# Fitting an antibody to a KaiB domain

How does an antibody cover an oily patch without stranding the charges around it? That is the problem posed by this site on a KaiB domain-containing protein, where hydrophobic side chains from a helix and neighbouring strands lie among acidic and basic ones.

Target sequence: MWELRLYVAGPTPKCLRAFSNLKKICESHLACGYRIEIVDLLENPQLARADQIIAIPTLVRKLPAPMRKIIGDLSNTERVLVGLDVRPVE

Starting antibody Fv: VH: QVQLVQSGAEVKKPGASVKVSCKASGYTFTNHYINWMRQAPGQGLEWMGWIYAKNGDTTYADKFQGRVTFTLDTSISTAYMELSRLRSDDTAVYYCARGGFFVPLVSHYWGQGTLVTVSS VL: DVVMTQSPLSLPVTLGQPASISCRSSQSVLYKDLFDALHWYLQKPGQSPQLLIYLDVIQASGVPDRFSGSGSGTDFTLKISRVEAEDVGVYYCMQTLQDPLTFGQGTKLEIK

Predicted starting complex, target first:
């Protein structure tokens, strides 16, 4: 079970592309199941400091451990899969 | 901490009007849409329209166009829904709900509901 | 108007078993190849609706991880991996792509 959090700052084109790309990656590569939570830093600005988010959008893999972060709009699927430590299935 | 508190239940006669208030707290009122929905007893949810608290722009579902008016008082962070020329089939629980930041028209927080009973 | 059709309308489930609710839209609810404007709410007995899932797959804050959404375009599914007693209520899908915003008819989940 993958637990994913996407940090955004409102529905900007870059943040919407990040969500779109994230959903596509999850559906095509995370067959065991996934959960996505959105954290909007316009609503909760204190979380940028608390969670050490230095850029938006940022994807955080909470589970499986250990935590991983990927910055950007997630447009390069292969780079995202490497950053999430997703292993190919034969 | 986000809270929407609606005015109390109302009993009205056919042909009257009702005005439901929705007082918001715990967030910046002018940053969000307020959706209005209703639910007749034992029935499903029905969207009535939205108002954008930043500028007062509204959209009304065609079914209610001409009978419903959404207004704001931003000085007290309150939205209002007024429905005129009431009929018995307007008996329902009326809800206000606040939209989100990322998806502005998705209702993240709901008021407790206001029962409006229309009976002769 | 975009018509949202849920099935089943009544869903009796044994505690601890999975449950699945279908929602179909009369038109695609995909916005510009970016996201599906499809959302799920639960209305527990005597309560206001609460958001469970939005944009088909985003889990709302405080919602248990046993709830998940899937689908795209016109065909969507809400899944509960293991039904608990607190999950009793009426489930609604809703689209927000086109005015008027529209709900499905509701699916009443009961423990049998």
């Amino acid at each position: 079970m993958w637990e994913l959090r996407l940090y955004v700052a409102g529905p900007t084109p870059k943040c919407l592309r990040a969500f779109s790309n994230l959903k596509k990656i999850c559906e095509s590569h995370l067959a065991c199941g996934y959960r996505i939570e959105i954290v909007d830093l316009l609503e909760n600005p204190q979380l940028a400091r608390a969670d050490q988010i230095i850029a938006i959008p940022t994807l955080v893999r909470k589970l499986p451990a250990p935590m991983r972060k990927i910055i950007g709009d997630l447009s390069n699927t292969e780079r995202v899969l490497v950053g999430l430590d997703v292993r190919p299935v034969e | 901490q986000v809270q929407l508190v609606q005015s109390g239940a109302e009993v009205k006669k056919p042909g009257a009007s009702v005005k439901v208030s929705c007082k918001a707290s715990g967030y910046t009122f002018t940053n969000h849409y307020i959706n209005w929905m209703r639910q007749a007893p034992g029935q499903g949810l029905e969207w009535m329209g939205w108002i954008y608290a930043k500028n007062g722009d509204t959209t009304y579902a065609d079914k209610f166009q001409g009978r419903v008016t959404f207004t704001l008082d931003t000085s007290i962070s309150t939205a209002y829904m007024e429905l005129s020329r009431l009929r018995s089939d307007d008996t329902a629980v009326y809800y206000c709900a606040r939209g989100g930041f990322f998806v502005p028209l998705v209702s993240h927080y709901w008021g407790q509901g206001t029962l409006v009973t229309v009976s002769s | 108007d975009v018509v949202m059709t849920q099935s089943p309308l009544s869903l009796p489930v044994t505690l601890g078993q999975p449950a699945s609710i279908s929602c179909r839209s009369s038109q695609s609810v995909l916005y510009k190849d970016l996201f599906d404007a499809l959302h799920w709410y639960l209305q527990k007995p005597g309560q206001s609706p609460q958001l469970l899932i939005y944009l088909d797959v985003i889990q709302a804050s405080g919602v248990p991880d046993r709830f998940s959404g899937s689908g795209s375009g016109t065909d969507f599914t809400l899944k509960i991996s293991r039904v608990e007693a607190e999950d009793v209520g009426v489930y609604y899908c809703m689209q927000t792509l086109q005015d008027p915003l529209t709900f499905g008819q509701g699916t009443k989940l009961e423990i049998k």

All structures here are computed rather than measured, as is every verdict on whether a substitution strengthens binding, weakens it or leaves it alone. Antibody residues carry the prefix VH or VL, and unprefixed residues belong to the target. Numbering runs sequentially along each chain and follows no antibody convention.

## CDR-H3 and the hydrophobic patch

What happens when VH F101L/F102M replaces two adjacent rings in CDR-H3? The result is a large predicted loss. In the starting design, VH F101 rests against D40, L42 and E43, while VH F102 nestles among V8, G10, P11, C15, L16, F19 and I38. The variant cannot be placed reliably on the target, and neither substitution can be blamed alone.

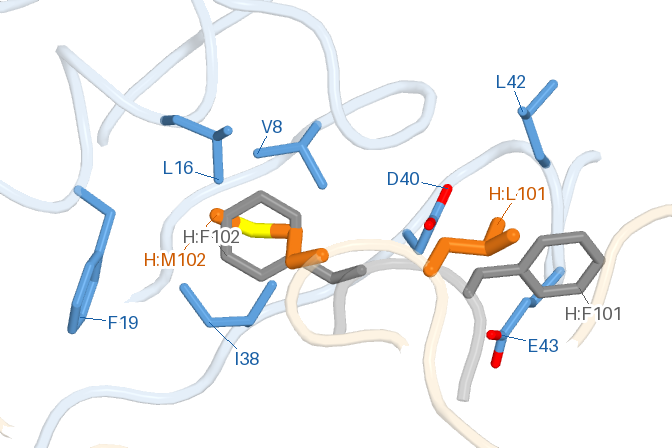
VH F101L/F102M near target V8, L16, F19, I38, D40, L42 and E43, with old side chains gray, new ones orange and target residues blue. Only one of the repeated predictions is pictured each time, with dashes for its possible hydrogen bonds; the text counts only contacts that most of the models share.

## CDR-L2 and the target strand

How does VL Q59R fare in CDR-L2? The modelled interaction gets weaker. VL Q59 lies against R35 and shares a backbone-to-backbone hydrogen bond with I36. The new arginine's position is uncertain, but repulsion from the positive R35 is a plausible cause.

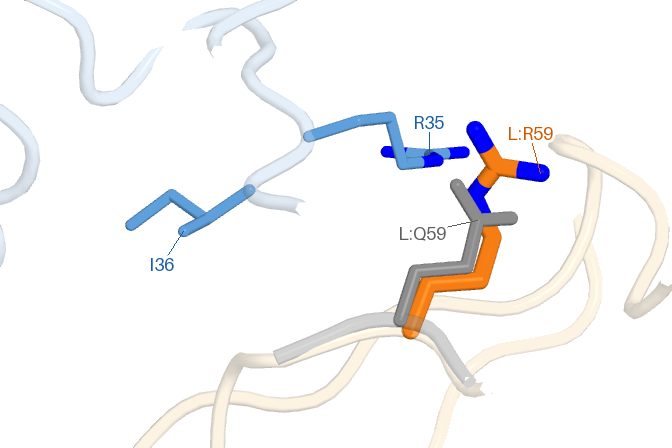
VL Q59R beside target R35 and I36.

What about VL V57T, in the same loop? Predicted binding falls sharply. The valine touches F19, K23 and Y34, and no dependable structure emerges with threonine. Since the two are similar in shape, the likely cost is putting a hydroxyl where a methyl group met nonpolar surface.

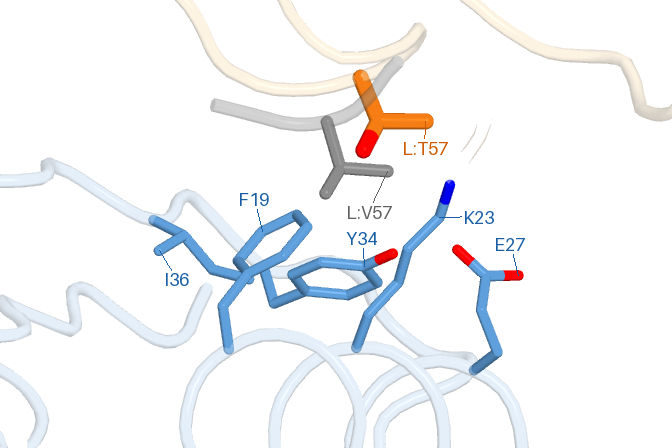
VL V57T among target F19, K23, E27, Y34 and I36.

Does VL Y54L, in the adjoining framework, make a difference? Predicted binding is about the same, so the tyrosine stays. It only grazes I38, and leucine makes no lasting contact. Elsewhere, VH P104 gains contact with P11 while VL V57 loses Y34.

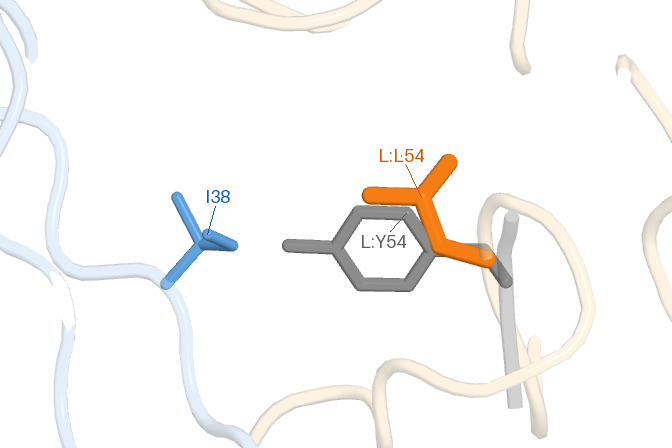
VL Y54L near target I38.

And VL Q59H? It brings a large predicted gain and becomes the best design so far. Like glutamine, histidine lies against R35 and keeps the backbone bond to I36. Nearby, VL V63 gains a backbone hydrogen bond with R35, while VL D65 stops packing against that arginine. A compact, mostly neutral ring may suit this spot, though such modest contact changes do not fully explain so large an effect.

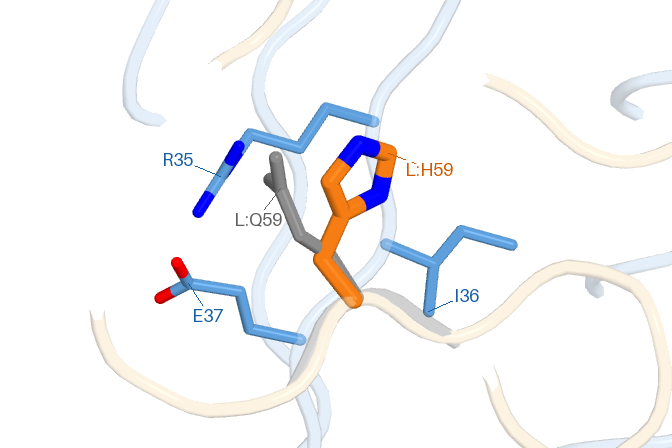
VL Q59H alongside target R35, I36 and E37.

## The surface around F19 and I38

With that histidine carried forward, what does VH F102V do? The modelled interaction becomes far weaker. Phenylalanine spans the patch from V8 and P11 to F19 and I38. The valine variant has no trustworthy bound arrangement, but its short, branched side chain probably cannot fill the same space.

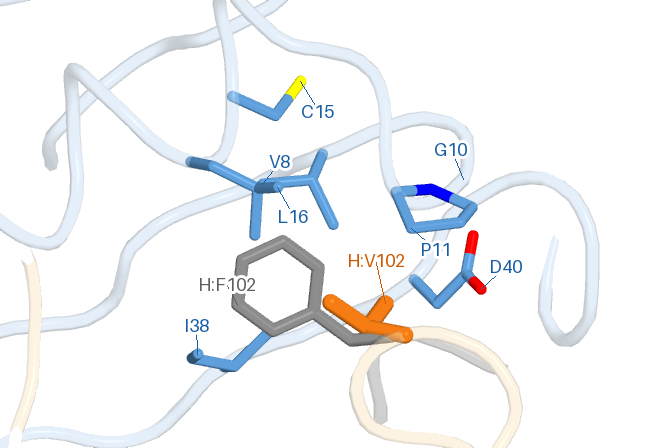
VH F102V amid target V8, G10, P11, C15, L16, I38 and D40.

What follows from VL L55F in CDR-L2? A large predicted loss. Leucine sits against F19, and where the new ring would settle is unresolved. Aromatic rings often pair well, but there may be too little room for one here.

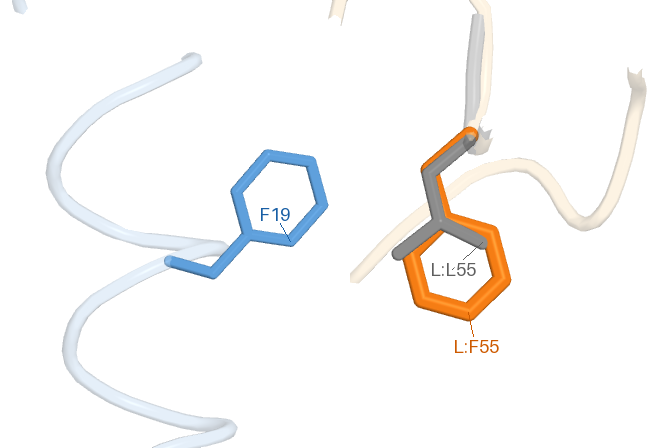
VL L55F next to target F19.

Where does VL I58V, which trims one carbon from this loop, leave the design? The modelled interaction gets stronger, making this the best design so far. Valine touches F19, I36, E37 and I38, just as isoleucine does. It may fit more comfortably, but the contacts do not reveal the reason.

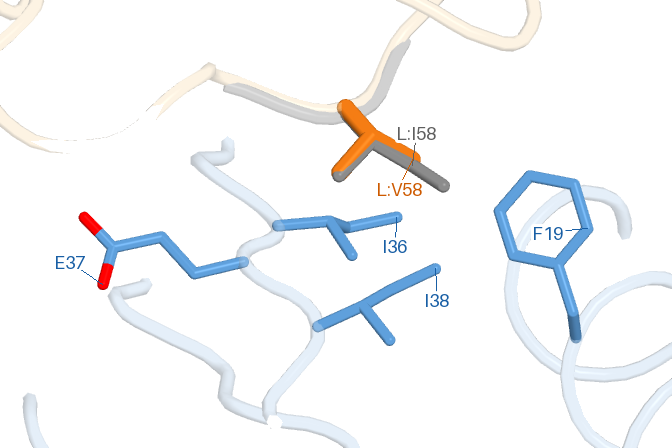
VL I58V against target F19, I36, E37 and I38.

What of VL Y54N/A60L, one substitution in the framework and one in CDR-L2? Together they give a steep predicted loss. Asparagine gives up tyrosine's faint contact with I38, and leucine merely brushes R35, as alanine does. Farther off, VH F102 loses its backbone hydrogen bond with D40, and VL L34 loses contact with L16. This suggests a shift across the interface, which either substitution could cause.

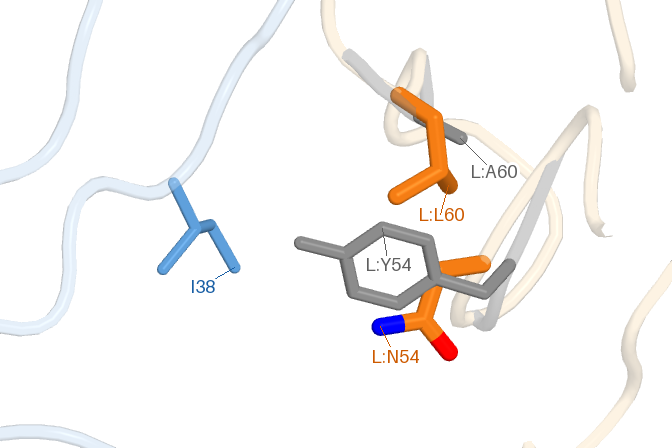
VL Y54N/A60L with target I38.

How does the site receive larger side chains on both chains, VH F102W/VL L55Y? Modelled binding is much weaker. Tryptophan keeps phenylalanine's partners and tyrosine still meets F19, although VH F101 loses contact with D40. Crowding is a reasonable guess, but its source cannot be isolated. Touching the same residues does not guarantee an equally good fit.

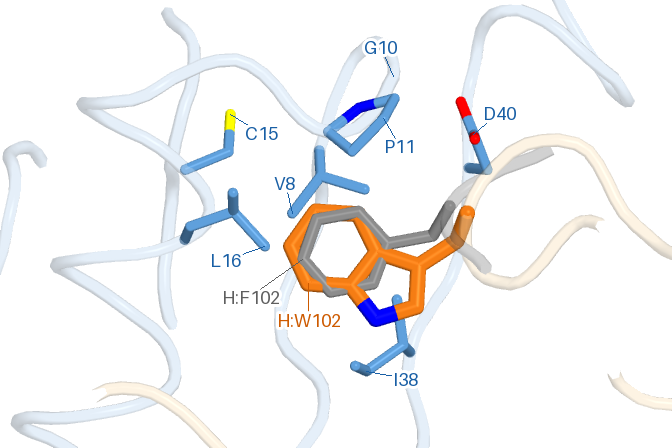
VH F102W among target V8, G10, P11, C15, L16, I38 and D40.

What if the side chain keeps roughly its size but turns polar, as in VL L55N? The predicted loss is large. Asparagine still reaches F19, as leucine does, but VH F102 no longer touches that ring. An amide is probably a poor neighbour in this hydrophobic cluster, where it would shed water for little return.

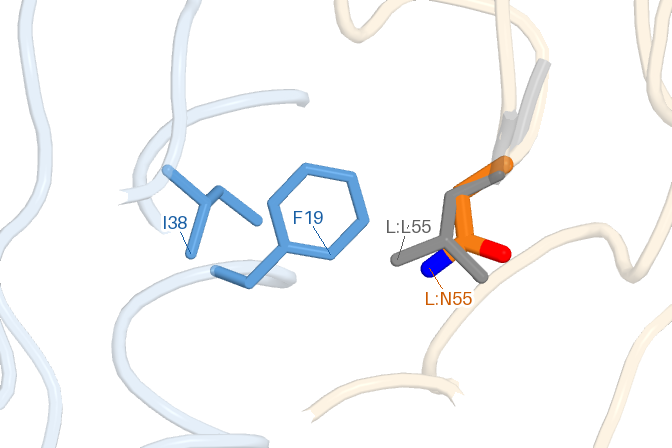
VL L55N near target F19 and I38.

Back in CDR-H3, what comes of VH F102P? The modelled interaction weakens greatly. Proline only skims P11 and L16, giving up phenylalanine's broad packing and the backbone hydrogen bond with D40. VH F101 moves from L42 and E43 to V8 and G10, and VH H32 meets E43. The loop appears to rearrange without making up for the missing aromatic ring.

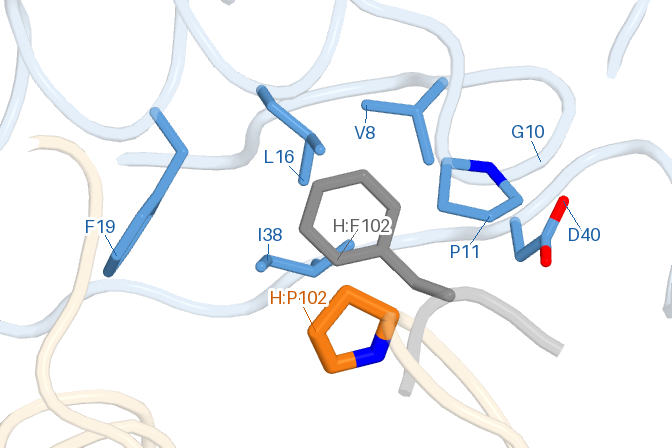
VH F102P with target V8, G10, P11, L16, F19, I38 and D40.

## The target helix and the rim of the site

What happens when VH F101L/VL F35Y alters CDR-H3 and CDR-L1 together? There is a predicted gain, and both substitutions join the best design so far. Leucine keeps L42 and E43 but lets go of D40, tyrosine retains phenylalanine's contacts with L16 and F19, and VL L34 stops packing against S20. These contacts do not explain the gain, and neither substitution can claim it alone. Still, leucine is tolerated here, which casts suspicion on the methionine in the earlier VH F101L/F102M.

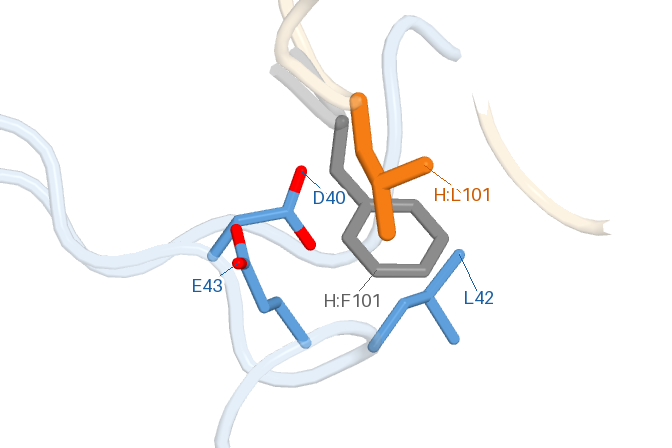
VH F101L beside target D40, L42 and E43.

How does trading a charge for a ring, VL D33F, play out in CDR-L1? The modelled interaction is essentially unchanged, and aspartate is retained. A backbone hydrogen bond with S20 gives way to a glancing touch, suggesting that this position contributes little.

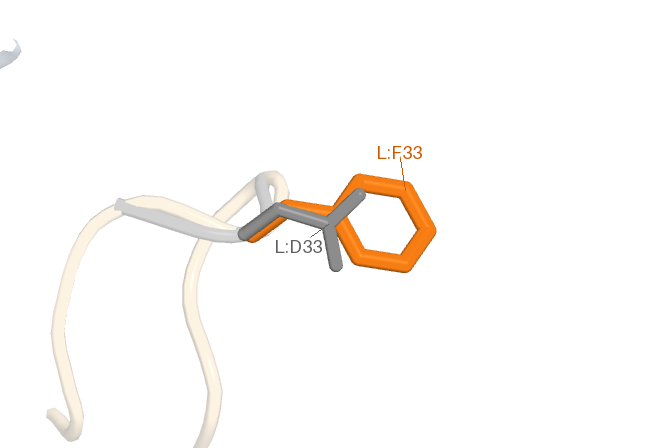
VL D33F, with no target residue close enough to be drawn.

And what does VL L55I do by moving a side-chain branch? Predicted binding holds about level, so leucine stays. Isoleucine also rests on F19, though VL L34 loses its backbone hydrogen bond with S20. Set beside the aromatic and polar variants, this suggests that size and hydrophobicity matter more here than exact branching.

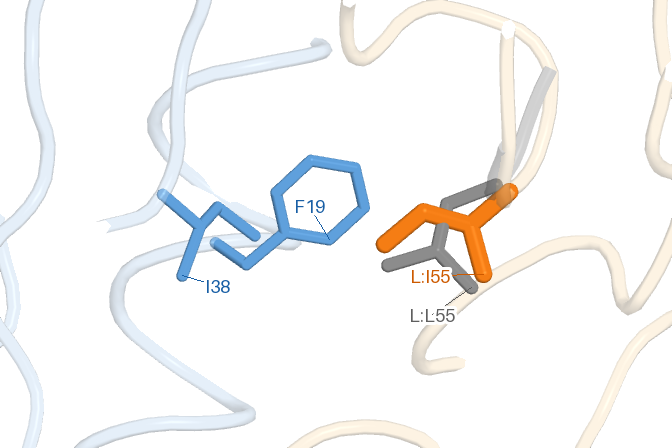
VL L55I beside target F19 and I38.

## The whole interface

The best design overall combines VH F101L with VL F35Y/I58V/Q59H. It shows a large predicted gain over the start, and its interface is modelled with confidence.

Its sequence: VH: QVQLVQSGAEVKKPGASVKVSCKASGYTFTNHYINWMRQAPGQGLEWMGWIYAKNGDTTYADKFQGRVTFTLDTSISTAYMELSRLRSDDTAVYYCARGGLFVPLVSHYWGQGTLVTVSS VL: DVVMTQSPLSLPVTLGQPASISCRSSQSVLYKDLYDALHWYLQKPGQSPQLLIYLDVVHASGVPDRFSGSGSGTDFTLKISRVEAEDVGVYYCMQTLQDPLTFGQGTKLEIK

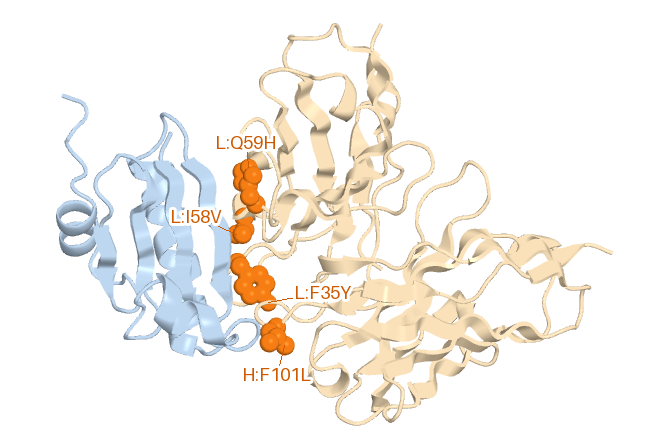
The whole final complex, with the target pale blue, the antibody pale orange and side chains that differ from the start as orange spheres.

So what does this target want from a binder? The predictions favor a closely fitted hydrophobic centre around F19 and I38: phenylalanine at VH 102, leucine or isoleucine at VL 55, and valines at VL 57 and VL 58. Along the strand they favor histidine at VL 59, lying against R35 with its backbone bonded to I36. Leucine at VH 101 and tyrosine at VL 35 are favored as a pair. The surrounding charges are met by modelled salt bridges from VH R98 to E43, VL D36 and VL D56 to K23, and VL D65 to R35, although no variant tests these directly.

The predictions argue against valine or proline at VH 102, and less directly against methionine or tryptophan there. They also disfavor an aromatic ring or an amide at VL 55, threonine at VL 57, and arginine at VL 59, next to the target's own R35.